Fitting a minibinder to a Streptomycetaceae response regulator

The surface this binder covers is mostly a long loop, rich in proline and alanine, at the start of the target chain, together with a small patch around the ends of nearby helices. The target is a DNA-binding response regulator from Streptomycetaceae, possibly just one domain of it, and the binder is a 92-residue minibinder.

Target sequence: MQSATLHRVPHEGAAAPPAPQPAVGLLAPEEQRLLLLLADGLPLDAIARRLCTSSRTLRRRIRVLCDRIGVRTPLQAAVWAARRGLI

Starting binder: SSELFRINDELLLLIVAEGHRFDVYFQDKNGNVLSAFGLGVYPGMRFEELESEAVEELRKAARKFGISESLLQQIIEAVREELRKHLDKVRQ

This is the structural model for those sequences.
Amino acid sequence: MQSATLHRVPHEGAAAPPAPQPAVGLLAPEEQRLLLLLADGLPLDAIARRLCTSSRTLRRRIRVLCDRIGVRTPLQAAVWAARRGLI
Amino acid sequence: SSELFRINDELLLLIVAEGHRFDVYFQDKNGNVLSAFGLGVYPGMRFEELESEAVEELRKAARKFGISESLLQQIIEAVREELRKHLDKVRQ
């Protein structure tokens, strides 16, 4: 019979494995910054300029973020993040 | 910070809490990653929501690896303790 008790093991501080793929609720630093700018009321073109990217690239990143967290619009993404304290 | 636990002869649990990340790994006895998940941890987040996300992922892992409910509850408590500590640290 294997032990039925969880045992803490001495850990030597070896390098951590690569970070896992983001789960729902994890924002990359640039995603957090994007959502903060949206919450401040900046239009998308101004956000794109602030982030040194094209409006097309910005809209794609927003769509990827929305799909990942299960919302349909940038407003919903900002609300989702704000309700969870992410921004 | 990181904490390592032995689940059984074949399975280890590694928790790594750094910056805005809280990462949990299930490893074989040689340290190879078999499954993992990560959470974003920010100062304004509610612990209950973070806990709910973590518990959902831990139950998935328990089904995958055949971990007993009793051992799963011990794993949940260890993860909750480390998650609480990390959220407190992020809030400083």

All structures and binding effects here come from computation, not measurement. Each mutant is built on the best design so far, and every swap is in the binder.

Problem: Would swapping Arg6 to Glu and Glu49 to Tyr make the binder better?

Solution: Probably, yes. The starting design cannot be placed reliably on the target, but this mutant can. Glu6, in the first strand, forms a backbone hydrogen bond with target His7, while Tyr49, in the first helix, grazes target Arg84. These contacts do not reveal which swap helps. Both are kept.

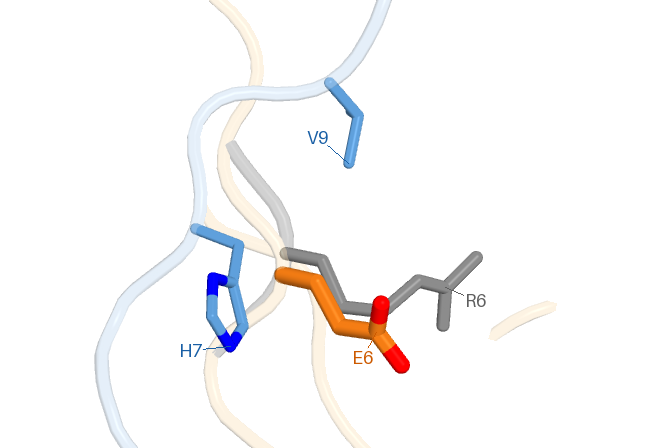
Arg6 to Glu beside target His7 and Val9, with the old side chain gray, the new one orange and target residues blue. Dashes in these pictures mark polar contacts in a single prediction; some don't hold up in repeat predictions, and the text doesn't count them.

Problem: Determine whether predicted binding rises after Leu39 to Phe and Gln74 to Arg.

Solution: No, it stays flat. In the fourth strand, Leu39 only brushes target Val24, whereas Phe rests against target Leu26. In the second helix, Arg74 gives up glutamine's packing on target Thr5 and Leu6 and its hydrogen bond to the latter's backbone. Gain and loss may cancel, and neither swap is kept.

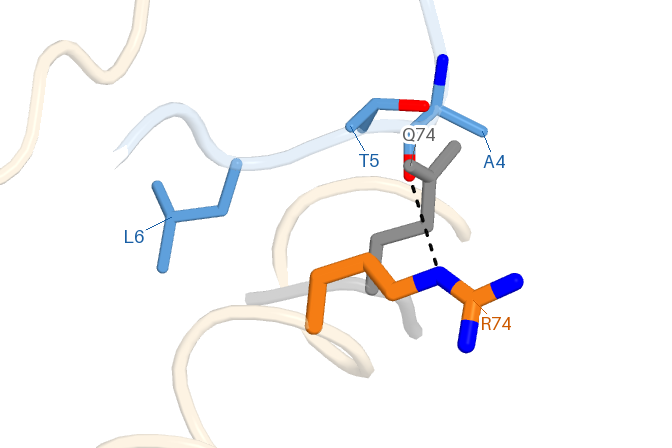
Gln74 to Arg beside target Ala4, Thr5 and Leu6.

Problem: Determine whether the mutant with Leu39 to Phe and Arg46 to Pro retains, exceeds or falls short of the predicted binding of the best design so far.

Solution: It exceeds it by a wide margin. Phe39 again meets target Leu26, and loop position 46, previously without a lasting contact, now sits against target Gly85. Binder Gly38 shifts its backbone pairing from target Val24 to Gln21 and Ala23. Proline may stiffen the loop while the aromatic ring covers a greasy side chain. Both swaps carry forward.

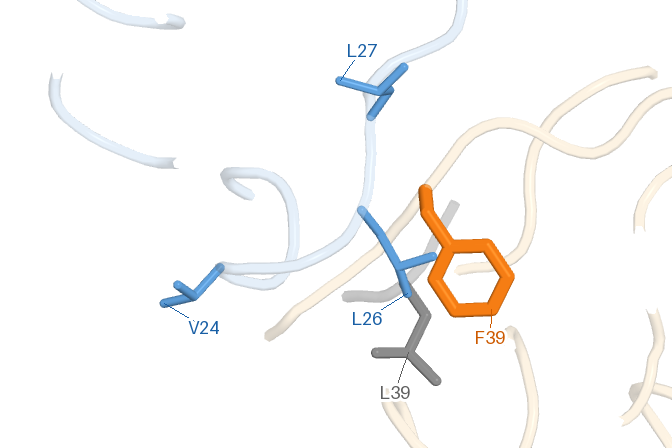
Leu39 to Phe beside target Val24, Leu26 and Leu27.

Problem: Is the binder improved by Glu53 to Ala and Gln74 to Arg?

Solution: It appears not; predicted binding worsens. In the first helix, Ala53 still reaches target Leu26 but loses glutamate's packing and hydrogen bond at target Gly25. Arg74 keeps a bond to the backbone of target Ala4 but lets go of target Leu6. Either loss could matter, and the mutant is dropped.

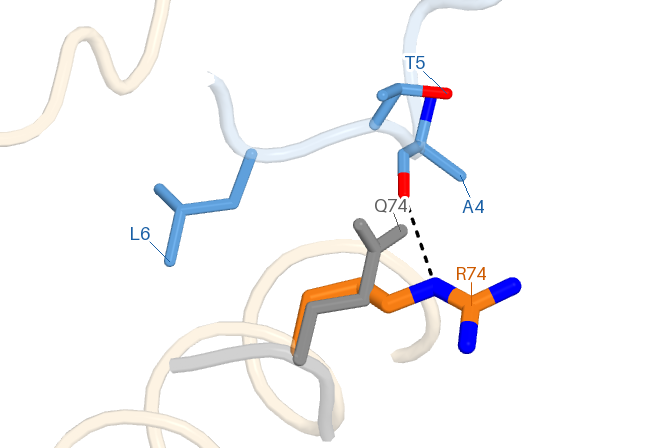
Gln74 to Arg with target Ala4, Thr5 and Leu6.

Problem: Would a mutant with Tyr25 to Ala and Glu57 to Asn bind better or worse than the best design so far?

Solution: Far worse, by prediction. Tyr25, in the third strand, lies against target Pro17 and Pro20 and hydrogen-bonds to the target backbone at Pro17 and Pro18. Glu57, in the first helix, touches target Ala23. The mutant has no reliable placement and is discarded. Aromatic rings stack well on proline, so losing tyrosine is a plausible cause, though it is not tested alone.

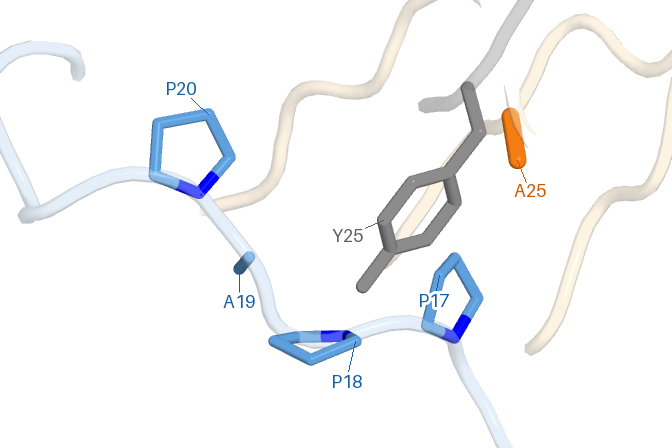
Tyr25 to Ala beside target Pro17, Pro18, Ala19 and Pro20.

Problem: Would Phe5 to Trp and Glu57 to Arg make the binder better?

Solution: Probably not; it looks much worse. Phe5, in the first strand, nestles against target Leu6, His7 and Arg8, and Glu57 against target Ala23. After the swaps, no convincing complex forms in the model. The larger ring or the reversed charge could be responsible, and neither stays.

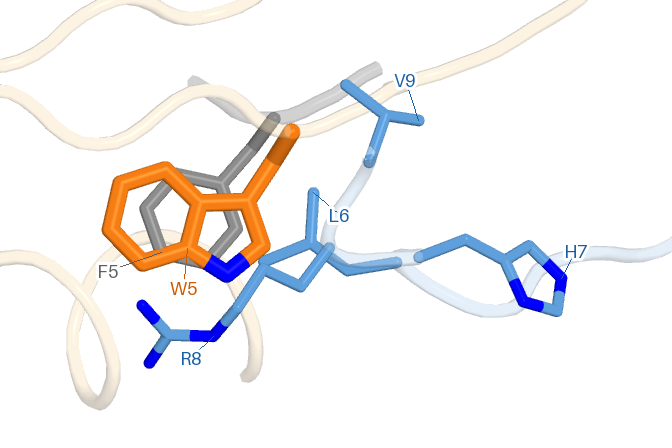
Phe5 to Trp beside target Leu6, His7, Arg8 and Val9.

Problem: Determine whether predicted binding rises after Tyr42 to Ser and Gln74 to Arg.

Solution: Yes, it rises. Loop residue Tyr42 leans on target Pro29 and Gln32, while the small serine hydrogen-bonds to that glutamine instead. Arg74 loses the bonds to the target backbone at Ala4 and Leu6. Since earlier mutants containing Arg74 bring no gain, serine is the likelier contributor, though that is unproven. Both swaps are kept.

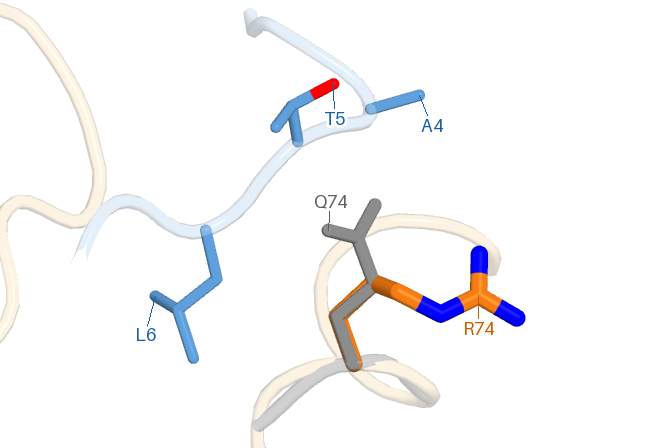
Gln74 to Arg near target Ala4, Thr5 and Leu6.

Problem: Does a mutant with Phe5 to His and Ile67 to Val retain, exceed or fall short of the predicted binding of the best design so far?

Solution: It retains it. His5 keeps contact with target Leu6 and Arg8, though not His7, so a smaller ring may suffice. Loop residue Ile67 only skims target Gln2, leaving little for valine to lose. Neither swap is adopted.

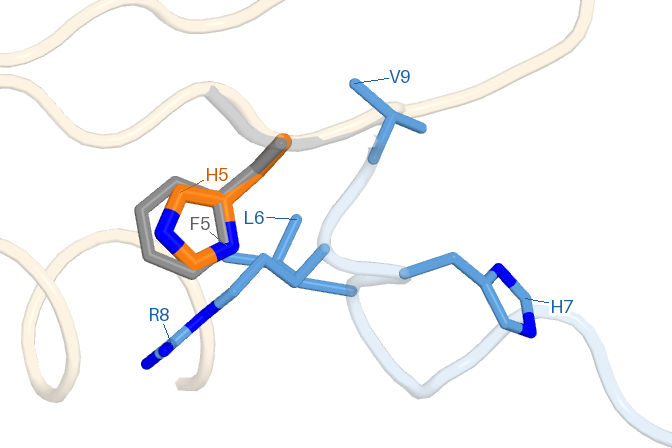
Phe5 to His beside target Leu6, His7, Arg8 and Val9.

Problem: Is the binder improved by Tyr25 to His and Glu53 to Arg?

Solution: It appears not; predicted binding worsens sharply. The swaps replace the tyrosine on the target's prolines and the glutamate against target Gly25 and Leu26, and the binder's position becomes uncertain. Histidine may lack tyrosine's reach, or arginine may fit poorly. The mutant is set aside.

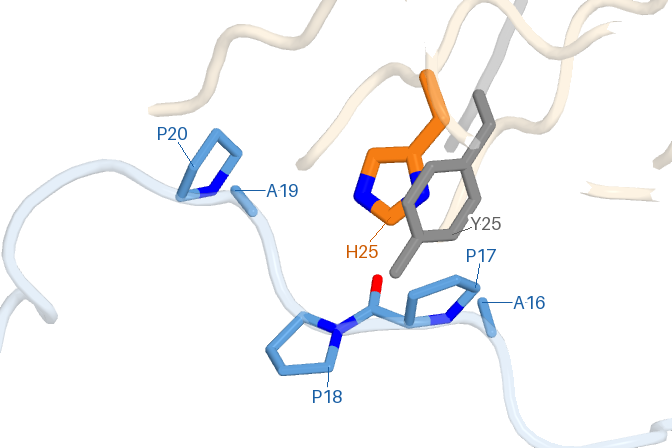
Tyr25 to His beside the target stretch from Ala16 to Pro20.

Problem: Would a mutant with Tyr25 to Arg and Glu53 to Asp bind better or worse than the best design so far?

Solution: Much worse, the model predicts, again with no trustworthy placement. Asp53 keeps the charge but shortens the reach toward target Gly25 and Leu26, and Arg25 offers the prolines no aromatic ring. Ala, His and Arg at position 25 all accompany a collapse, which points toward a need for tyrosine, although each comes with a second swap. Neither change is kept.

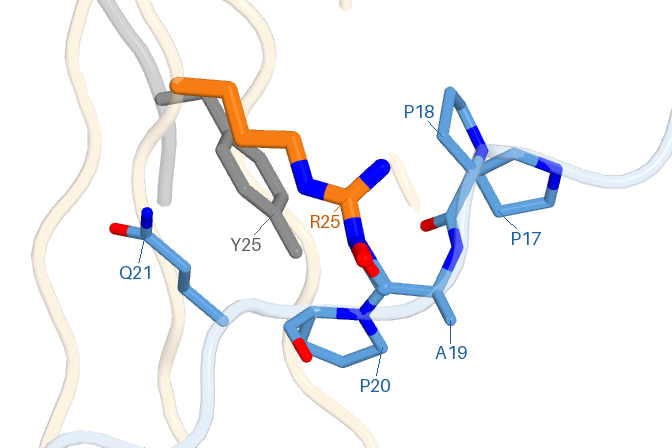
Tyr25 to Arg beside the target stretch from Pro17 to Gln21.

Problem: Would Leu4 to Met and Leu14 to Phe make the binder better?

Solution: Probably not; it looks far worse. Met4, in the first strand, still contacts target Val9 and His11, and Phe14, in the second, still contacts target His11 and Pro17. These local contacts do not explain the drop, though farther away binder Gly38 loses its pairing with target Gln21 and Ala23. Both leucines stay.

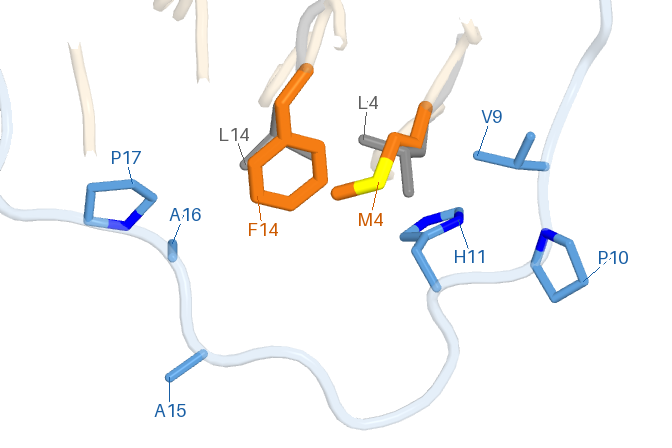
Leu4 to Met and Leu14 to Phe beside target Val9, His11 and Pro17.

Problem: Determine whether predicted binding rises after Arg21 to Gly and Phe39 to Leu.

Solution: No, it falls steeply. Arg21, in the third strand, lies against target Ala19 and Pro29, and Phe39 covers target Leu26. With both trimmed, the model finds no dependable arrangement. Lost packing is a likely reason, and glycine may also loosen the strand. The mutant is dropped.

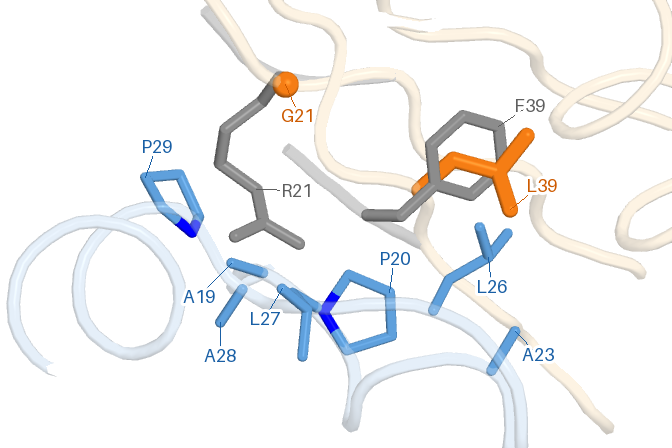
Arg21 to Gly and Phe39 to Leu, overlaid on the earlier design's pose, near target Ala19, Leu26 and Pro29.

Problem: Does a mutant with Glu6 to Arg and Gly38 to Ser retain, exceed or fall short of the predicted binding of the best design so far?

Solution: It falls short. Arg6 keeps the backbone bond to target His7. Ser38, in the fourth strand, still pairs with target Gln21 and Ala23 and even adds packing and a hydrogen bond at target Pro20. The contacts leave the decline unexplained, and neither swap is taken up.

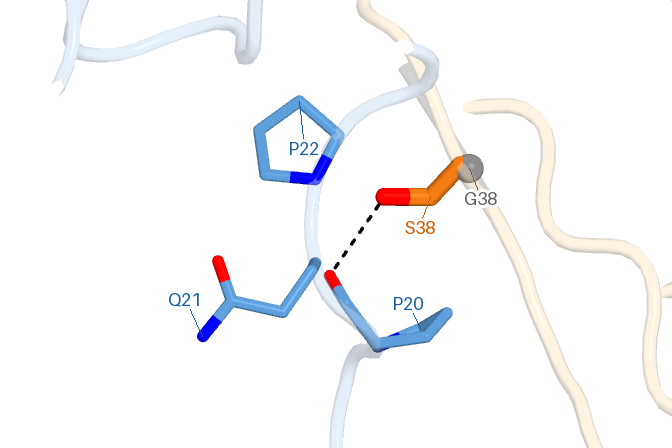
Gly38 to Ser beside target Pro20, Gln21 and Pro22.

Problem: Is the binder improved by Gly38 to Glu and Leu71 to Thr?

Solution: It appears not; predicted binding is far weaker. Glu38 preserves the backbone pairing but brings a negative charge near target Glu30. In the second helix, Thr71 loses leucine's light touch on the start of the target chain. Repulsion may contribute, despite a new salt bridge from binder Arg21 to target Glu30. Both swaps are discarded.

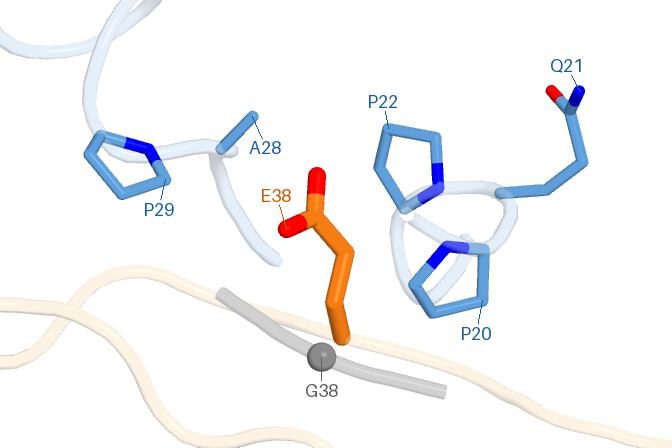
Gly38 to Glu beside target Pro20, Gln21, Pro22 and Pro29.

Problem: Would a mutant with Leu4 to Trp and Ile75 to Phe bind better or worse than the best design so far?

Solution: Far worse, as modelled. Trp4 keeps leucine's contacts and adds a hydrogen bond to target His11, and Phe75, in the second helix, stays on target Leu6. However, binder Ser2 and Leu14 lose contacts with target His11, and binder Ile7 leaves target Leu6. The bulky rings may displace their neighbors, and neither is kept.

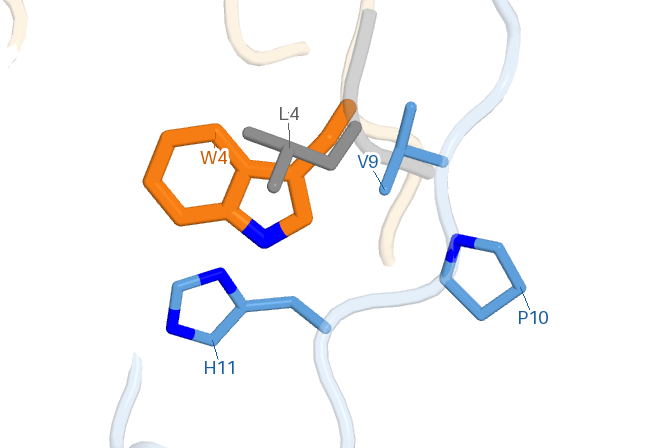
Leu4 to Trp beside target Val9, Pro10 and His11.

Problem: Would Ile67 to Arg and Ile75 to Lys make the binder better?

Solution: Probably not; it looks unchanged. Arg67 makes no lasting contact, and Lys75 rests on target Leu6 as isoleucine does, presumably through its hydrocarbon stem. A new salt bridge from binder Glu81 to target Arg8 may offset packing lost at target Leu6 and His7. The best design so far stands.

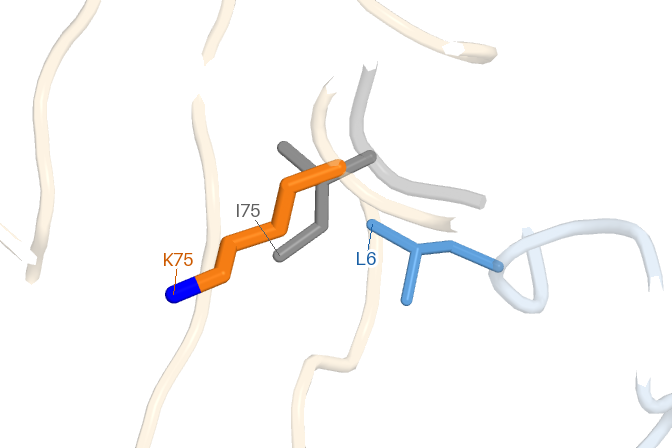
Ile75 to Lys beside target Leu6.

Problem: Determine whether predicted binding rises after Glu6 to Arg and Tyr49 to Val.

Solution: Yes, it rises. Position 6 keeps its backbone bond to target His7. Tyr49 hydrogen-bonds to target Gly25 and presses on target Leu26, Arg84 and Leu86, which valine only grazes. In exchange, binder Leu50 reaches target Leu26, binder Glu53 forms a salt bridge with target Arg84, and binder Glu57 bonds to the backbone of target Val24. The smaller residue may let the helix settle more snugly. Both swaps carry forward.

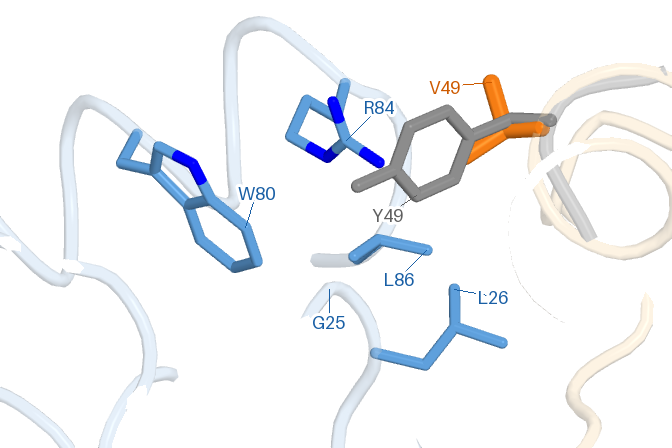
Tyr49 to Val beside target Gly25, Leu26, Arg84 and Leu86.

Problem: Does a mutant with Gly38 to Ser and Phe39 to Leu retain, exceed or fall short of the predicted binding of the best design so far?

Solution: It falls far short. Gly38 pairs with target Gln21 and Ala23 while Phe39 covers target Leu26, and changing both leaves no credible placement. Each swap also appears in an earlier losing mutant, suggesting that this strand is sensitive. Neither is kept.

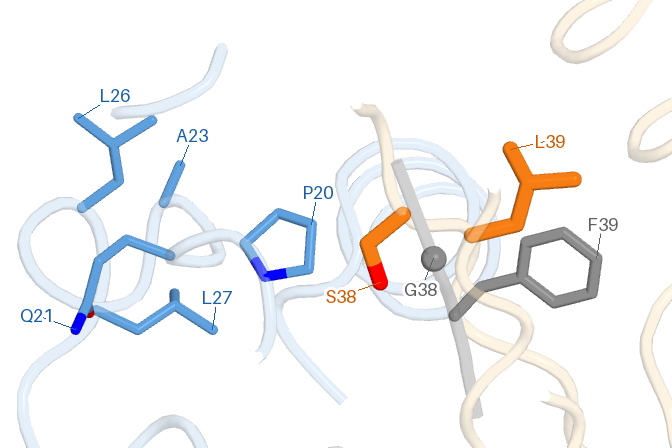
Gly38 to Ser and Phe39 to Leu beside target Pro20, Gln21, Ala23 and Leu26.

Problem: Is the binder improved by Val33 to Arg and Ser42 to Trp?

Solution: It appears not; predicted binding worsens greatly. In one loop, Arg33 trades valine's packing on target Pro17 for a hydrogen bond to the backbone of target Pro18. In another, Trp42 still bonds to target Gln32 and also leans on it. Lost proline packing or added bulk may hurt, but the contacts hardly explain so large a fall. The mutant is dropped.

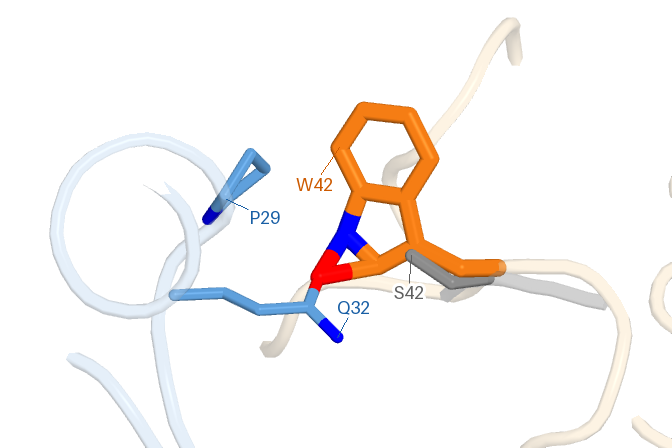
Ser42 to Trp beside target Pro29 and Gln32.

The best design overall is the one produced by Glu6 to Arg and Tyr49 to Val, and it is predicted to bind far better than the start. Its net changes are Leu39 to Phe, Tyr42 to Ser, Arg46 to Pro, Glu49 to Val and Gln74 to Arg, with position 6 back at its original arginine.

Final binder: SSELFRINDELLLLIVAEGHRFDVYFQDKNGNVLSAFGFGVSPGMPFEVLESEAVEELRKAARKFGISESLLQRIIEAVREELRKHLDKVRQ

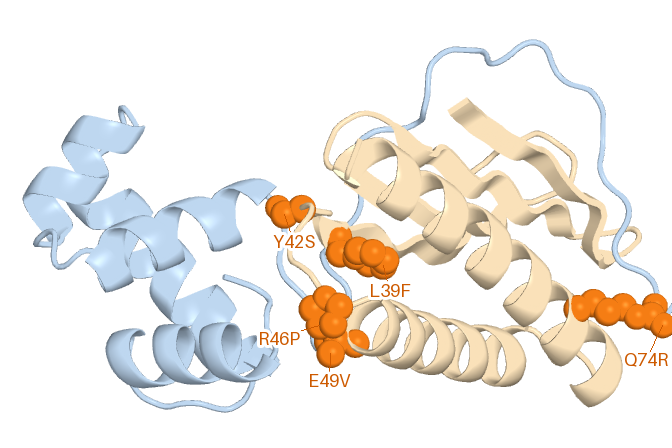
The final complex, with the target pale blue, the binder pale orange and side chains that differ from the start as orange spheres.

Against this target, the predictions favor a binder that pairs its strands with the long loop's backbone and covers its nonpolar side chains. Binder positions 4 and 6 pair with target Val9 and His7, while Gly38 and Gly40 pair with target Gln21, Ala23 and Leu27. The favored side chains are tyrosine at 25 on the target's prolines, phenylalanine at 39 and leucine at 50 on target Leu26, and arginine at 21 against target Ala19 and Pro29. Near the target's helices, the models prefer a small polar residue at 42 for target Gln32, proline at 46, a compact residue at 49, and glutamates at 53 and 57 for target Arg84 and the backbone of target Val24.

The predictions tolerate changes at binder position 67, histidine at 5 and lysine at 75. They disfavor replacing Tyr25, adding a side chain at 38, shrinking Phe39, and placing bulkier rings at 4, 5, 14 or 42. Because the swaps come in pairs, each single-position preference remains an inference.